# Fitting a nanobody to a gamma carbonic anhydrase family protein

Our starting design is a 120-residue nanobody that rests all three CDR loops and part of its framework against a surface made mostly of loops. That surface belongs to our target, a gamma carbonic anhydrase family protein from Planctomycetota. None of these binders has been made or tested; structures and binding effects alike are computed.

Target sequence: MLFLAHTAVVTGNVTIATGVNIWYGCVVRGDVAPVYLGTNVNLQDGVIVHCDYGFPQVIEPGVVVGHAAVLHGVRVGADTLVGIGAKLLTGTDVGPECVIAAGAVLPPGLVVPPRSVVMGVPGRVVRAATAEEVARTRTLSARYQEMARRYAAGEFPPLTLPGGSR

Starting design: QVQLQESGGGLVQPGGSLRLSCAASGFTFRIKGMYWVRQAPEKGLEWVSTIGLRTGAKYYKDSVKGRFTVSRDNAKNTLYLQMNSLKPEDAAQYYCATKVYEGWDVSDYRGQGTQVTVSS

Co-folded model of the target and the binder:
């Protein structure tokens, strides 16, 4: 099931796998190169996904992208957590099962090996991710799958003001 | 210094085949993504195909998928585009290209191009 919040903008050549859930205020543009969103990818509120000429961006299955993060690289590997407000700049290639700390800014072209934790500005690998961190990403992915289902079922209706709006 | 040199263009009939080559130097070829773009007369640049970073993942514009194959030979620092079942709409100047990252800077590099002509 695809969940697409009504304020999200997805335009151009964007391939979307099953279970993708895209939240309020997201922008995904597949214009200068294709964007691929793998199975169960979660793009939380305000996430921006774009890419550069010649380099499709692939967001692999199970990736969880925190609120307001910017994905402008070439790959985010399977089951990676991208923290709230992180910026993955042009050409970045993040391996699977990584944790990108909130607010980290990954400089252009950075290659992140699998199971790494990246922190800071400029972002750099500071240690290996633990099994618990990898499991937490999977748990969060499953929670967003359930939340998307509950939203689609109408459990959280938007506020409607009496008497209309101006 | 980054240098890209395309070759292998020419005149073919519809349905024919060509193999383009792009000789590359001045960067670490095997860990860089490379791509092909083309430009037909009175048109802008159009992305054709990319071969990805270390994994070698291959991506194609929908209109060429199944007909074109991108590949690389890291020992020869050469990118290839095998073009089969050529159509008149494939006629264009073809360029190979890459990006080079240094600190916070991103620099784009493109060769001089090679002409593909498909006469019908």
């Amino acid at each position: 099931m695809l969940f697409l919040a009504h304020t999200a903008v997805v335009t151009g050549n964007v391939t979307i796998a099953t279970g993708v859930n895209i939240w309020y205020g997201c922008v995904v543009r597949g214009d200068v190169a294709p964007v691929y969103l793998g199975t169960n990818v979660n793009l939380q509120d305000g996430v921006i996904v774009h890419c550069d000429y010649g380099f499709p961006q692939v967001i692999e299955p199970g990736v969880v992208v925190g609120h307001a993060a910017v994905l402008h690289g070439v790959r985010v590997g399977a089951d990676t957590l991208v923290g709230i407000g992180a910026k993955l700049l042009t050409g970045t290639d993040v391996g699977p099962e990584c944790v990108i700390a909130a607010g980290a800014v990954l400089p252009p072209g950075l290659v992140v090996p699998p199971r790494s934790v990246v922190m800071g500005v400029p972002g750099r690998v500071v240690r290996a991710a633990t099994a618990e961190e990898v499991a937490r990403t999977r748990t969060l992915s499953a929670r967003y799958q359930e939340m998307a289902r509950r939203y689609a079922a109408g459990e959280f209706p938007p506020l409607t003001l009496p008497g209309g709006s101006r | 210094q980054v240098q890209l040199q395309e070759s292998g263009g020419g005149l073919v009939q519809p349905g024919g085949s060509l193999r383009l080559s792009c000789a590359a130097s001045g960067f670490t070829f095997r860990i860089k993504g490379m791509y092909w773009v083309r430009q037909a007369p009175e048109k802008g640049l159009e992305w054709v195909s990319t071969i990805g970073l270390r994994t070698g993942a291959k991506y194609y514009k929908d209109s060429v998928k199944g007909r074109f194959t991108v590949s690389r030979d890291n020992a020869k620092n050469t990118l290839y585009l095998q073009m089969n079942s050529l159509k008149p709409e494939d006629a264009a100047q073809y360029y190979c290209a890459t990006k080079v990252y240094e600190g916070w800077d991103v620099s784009d590099y493109r060769g001089q191009g090679t002409q593909v002509t498909v006469s019908s």

The binder's Tyr35, Trp47, Thr50, Tyr59 and Lys99 gather around the target's stretch from Asp52 to Pro56. Its Arg54 reaches target Asp93, while its Tyr101, Trp104 and Val106 lie around target Pro108. Each round tries a mutation on the best design so far, which we call the reference.

## 1. Y101F

In CDR3, Tyr101 lies against the target's Thr90, Gly91, Pro108 and Gly109. What's the binding verdict on Y101F?

Favorable: predicted binding is stronger, and this becomes the reference. Phe101 keeps those neighbors and adds target Phe55, although binder Arg54 loses its salt bridge. Without its hydroxyl, the ring probably suits this largely nonpolar spot better.

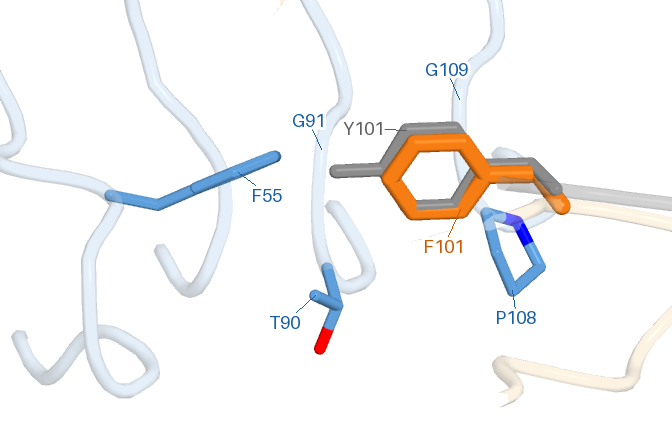
Y101F, with the old side chain gray, the new one orange, and target Phe55, Thr90, Gly91, Pro108 and Gly109 blue. Throughout, dashed lines are the polar contacts of just the one model drawn; the text goes by what most predictions agree on, which may be fewer bonds.

## 2. G52M

Gly52 in CDR2 has no lasting contact with the target. Would G52M hurt how this binder sticks?

No, it is predicted to help, so we keep it. Met52 reaches target Phe55 and Val74, plausibly filling a hydrophobic gap. Binder Arg54 regains its salt bridge, and binder Trp47 trades target Gly54 and Pro56 for Tyr53, gaining a backbone hydrogen bond.

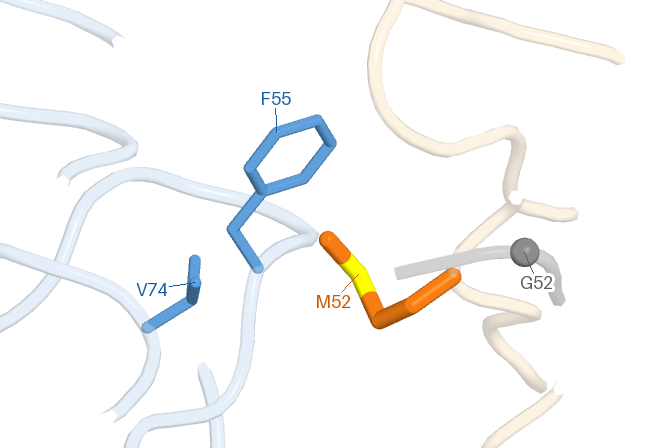
G52M beside target Phe55 and Val74.

## 3. K99R

Lys99 in CDR3 forms a salt bridge with target Asp52, touches Phe55 and hydrogen-bonds to the backbone of Tyr53. True or false: K99R would boost affinity?

False; predicted affinity goes down, and lysine stays. Arginine keeps the salt bridge and adds target Thr90, but the hydrogen bond goes, and binder Phe101 loses target Phe55. The broader tip may fit less neatly.

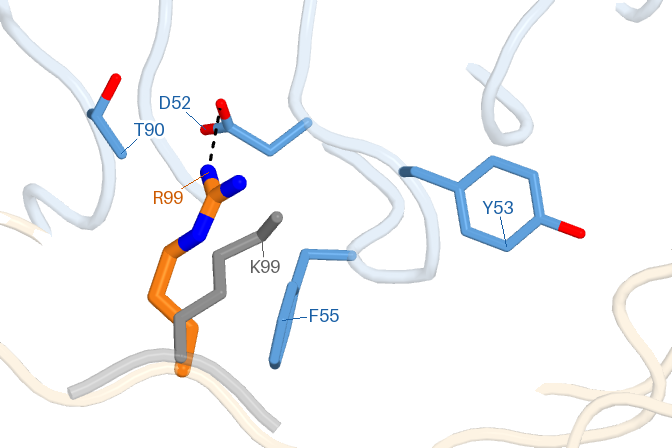
K99R with target Asp52, Tyr53, Phe55 and Thr90.

## 4. Y35F

Tyr35 in CDR1 rests on target Tyr53, Gly54 and Phe55. Will Y35F let the binder engage more strongly?

No, about as strongly in the prediction, so the reference stands. Phenylalanine meets the same residues, suggesting that the hydroxyl adds little here.

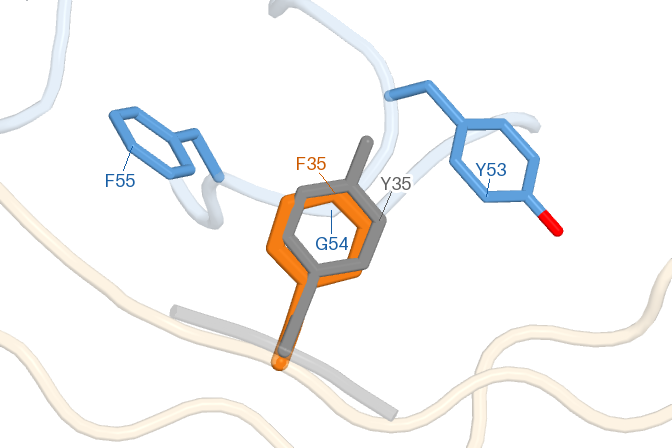
Y35F against target Tyr53, Gly54 and Phe55.

## 5. F101H

The binder's Phe101 sits among target Phe55, Thr90, Gly91, Pro108 and Gly109. What is your best estimate: does F101H strengthen, weaken or preserve binding?

It weakens it greatly, by the computed estimate, and we keep phenylalanine. Histidine lets go of target Phe55 and Gly91, and binder Lys99 loses its hydrogen bond. As with tyrosine, a more polar ring seems less welcome here.

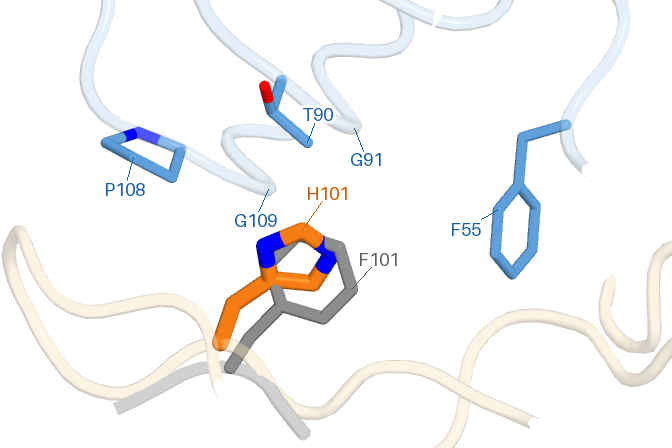
F101H among target Phe55, Thr90, Gly91, Pro108 and Gly109.

## 6. K32W

Lys32 in CDR1 touches target Gly109 and hydrogen-bonds to its backbone. What's the verdict on K32W?

Unfavorable: modelled binding is weaker, so the mutation is dropped. Tryptophan leaves Gly109 for target Phe55 and Gly91, perhaps crowding binder Phe101, which loses Phe55. Hydrogen bonds from binder Leu45 and Lys99 to target Tyr53 also disappear.

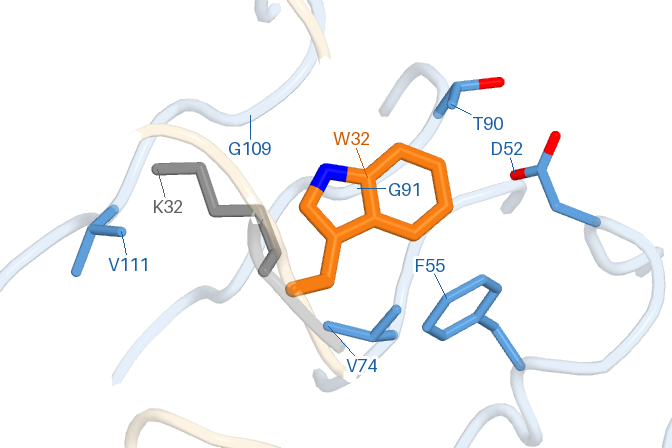
K32W with nearby target residues, including Phe55, Gly91 and Gly109.

## 7. K99V

Return to binder Lys99, which holds target Asp52, Phe55 and the Tyr53 backbone. Would K99V hurt binding?

Yes, it's predicted to hurt badly, and the reference is unchanged. Valine retains only target Phe55, which binder Phe101 again loses. Being short and uncharged, it can supply neither salt bridge nor hydrogen bond, the likely source of the loss.

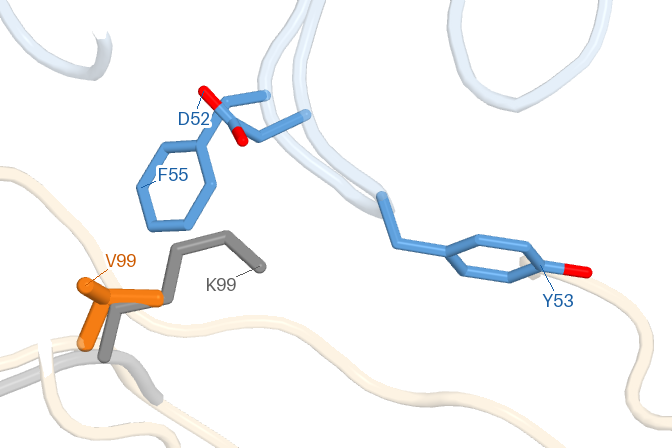
K99V with target Asp52, Tyr53 and Phe55.

## 8. Y59A

Tyr59 in CDR2 covers target Pro56 and the strand residues Tyr36 and Val58. True or false: Y59A would raise affinity?

False; computed affinity falls steeply, so tyrosine remains. Alanine reaches only Pro56, probably leaving bare a hydrophobic patch that the ring shields.

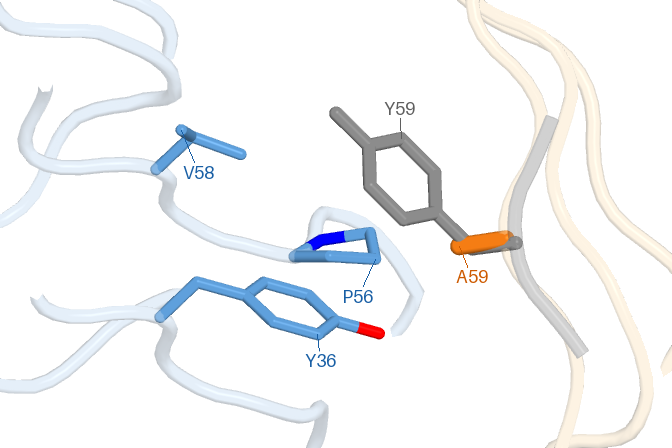
Y59A facing target Tyr36, Pro56 and Val58.

## 9. E102R

Glu102 in CDR3 makes no persistent contact with the target. Will E102R let the binder engage more strongly?

Yes, more strongly, the prediction says, and we have a new reference. Arginine finds no steady partner either, and binder Leu45 loses its backbone hydrogen bond to target Tyr53. The contacts don't explain this gain; longer-range electrostatics is one possibility.

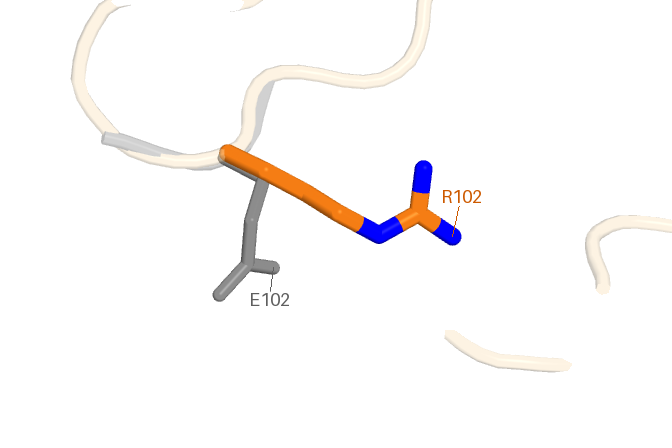
E102R, with no target residue near enough to draw.

## 10. K99W

Binder Lys99 still pairs with target Asp52, leans on Phe55 and bonds to the Tyr53 backbone. Would you estimate that K99W strengthens, weakens or preserves binding?

It weakens predicted binding sharply, and we discard it. Tryptophan keeps the hydrogen bond and touches Asp52 and Phe55, but forms no salt bridge, while binder Trp47 loses target Tyr53. Taken with arginine and valine, this suggests that charge matters most here, with lysine's slim shape also helping.

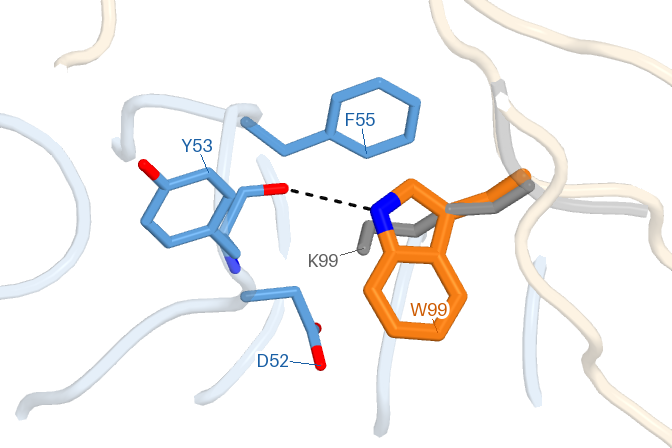
K99W with target Asp52, Tyr53 and Phe55.

## 11. R54K

Arg54 in CDR2 forms a salt bridge with target Asp93 and lies against Val111, close to the target's similarly charged Arg75. What's the binding verdict on R54K?

Very unfavorable: predicted binding is far weaker, so arginine stays. Lysine carries the same charge yet holds no lasting contact. Arginine's longer reach and flat tip probably let it meet Asp93 and Val111 together.

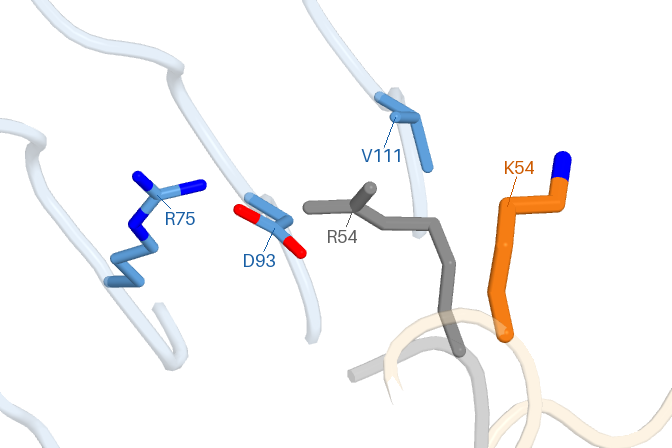
R54K near target Arg75, Asp93 and Val111.

## 12. M52Y

The binder's Met52 nestles against target Phe55 and Val74. Would M52Y hurt how the binder sticks?

No, the prediction shows no real effect, and methionine is retained. Tyrosine keeps both partners, touches target Pro56 and hydrogen-bonds to its backbone, while binder Tyr59 loses target Val58. Gains and losses may cancel.

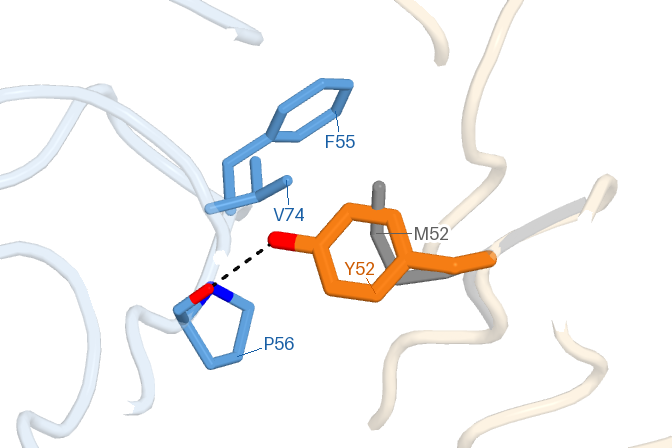
M52Y beside target Phe55, Pro56 and Val74.

## 13. R54F

Consider binder Arg54 again, spanning target Asp93 and Val111 near Arg75. True or false: R54F would boost affinity?

False; modelled affinity goes down, and the reference holds. Phenylalanine escapes the like charge but gives up the salt bridge. It still touches Val111, which may be why it costs less than lysine.

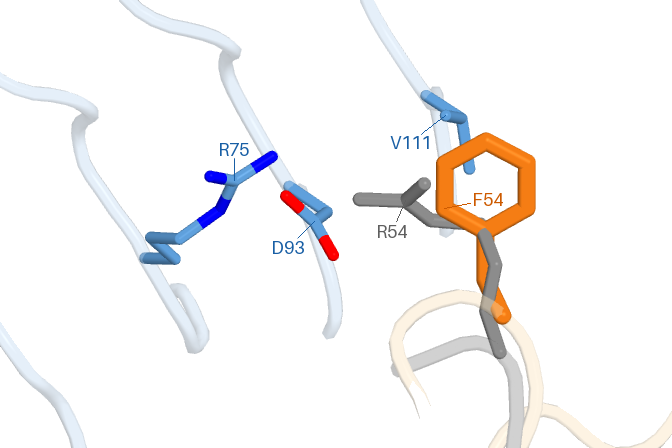
R54F near target Arg75, Asp93 and Val111.

## 14. Y59V

Binder Tyr59 lies across target Tyr36, Pro56 and Val58. Will Y59V make the binder engage more strongly?

No, far less strongly by prediction, so we keep tyrosine. Valine reaches Tyr36 and Pro56 but misses Val58, and binder Met52 loses target Phe55. Like alanine, it seems too small for this patch.

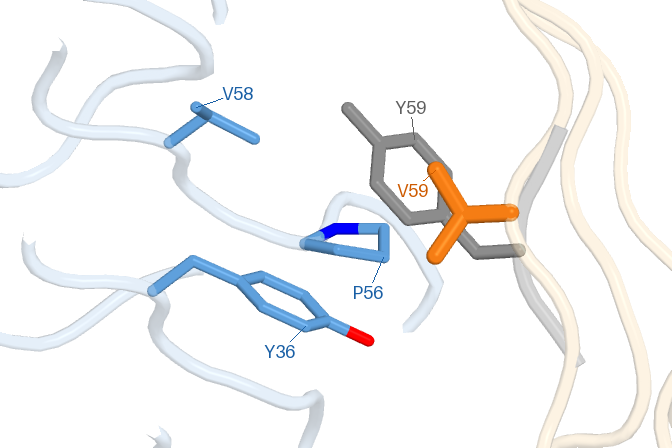
Y59V facing target Tyr36, Pro56 and Val58.

## 15. G33S

Gly33 in CDR1 only grazes target Phe55. What is your estimate: does G33S strengthen, weaken or preserve binding?

It weakens it greatly, as computed, and glycine stays. Serine meets target Phe55 and hydrogen-bonds to the Gly54 backbone, and binder Lys32 and Leu45 gain contacts. But binder Tyr35 loses target Phe55, binder Arg54 loses target Val111, and binder Trp47 loses its hydrogen bond. Even a small side chain here may unsettle the surrounding fit.

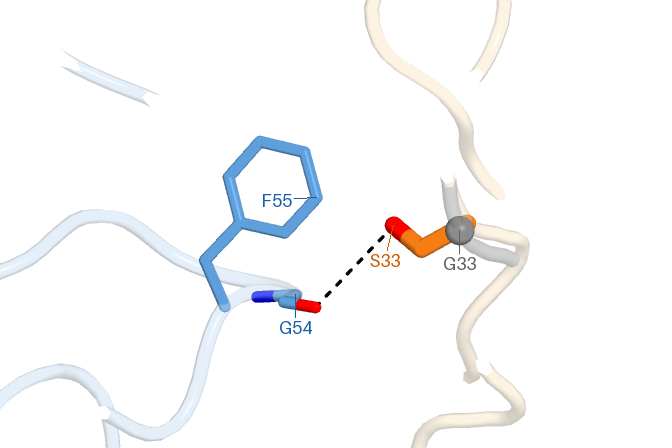
G33S beside target Gly54 and Phe55.

## What does this target want from a binder?

The best design carries Y101F+G52M+E102R. It is predicted to bind far better than the start, with a confidently modelled interface.

Final design: QVQLQESGGGLVQPGGSLRLSCAASGFTFRIKGMYWVRQAPEKGLEWVSTIMLRTGAKYYKDSVKGRFTVSRDNAKNTLYLQMNSLKPEDAAQYYCATKVFRGWDVSDYRGQGTQVTVSS

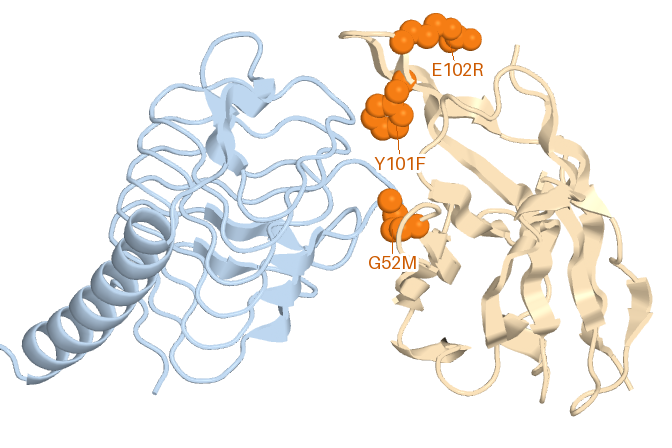
The whole final complex, target pale blue and binder pale orange, with the side chains changed by Y101F+G52M+E102R as orange spheres.

The predictions favor surrounding target Phe55 with hydrophobic binder side chains: phenylalanine at 101, methionine or tyrosine at 52, and tyrosine or phenylalanine at 35. They also favor the broad ring of Tyr59 over the target's strand patch. Binder Trp47, Thr50, Trp104 and Val106 remain in the interface, but no round tests them.

Among the binder's charged residues, the predictions prefer Lys99 for target Asp52, Arg54 for target Asp93 and Val111, and Lys32 for the backbone of target Gly109. Arginine is favored over glutamate at 102, without a visible partner.

They argue against shrinking position 59, putting a polar ring at 101, removing the charge at 99, or adding bulk at 32 or 33. Even exchanging lysine and arginine at either salt bridge is predicted to cost binding, so shape appears to matter along with charge.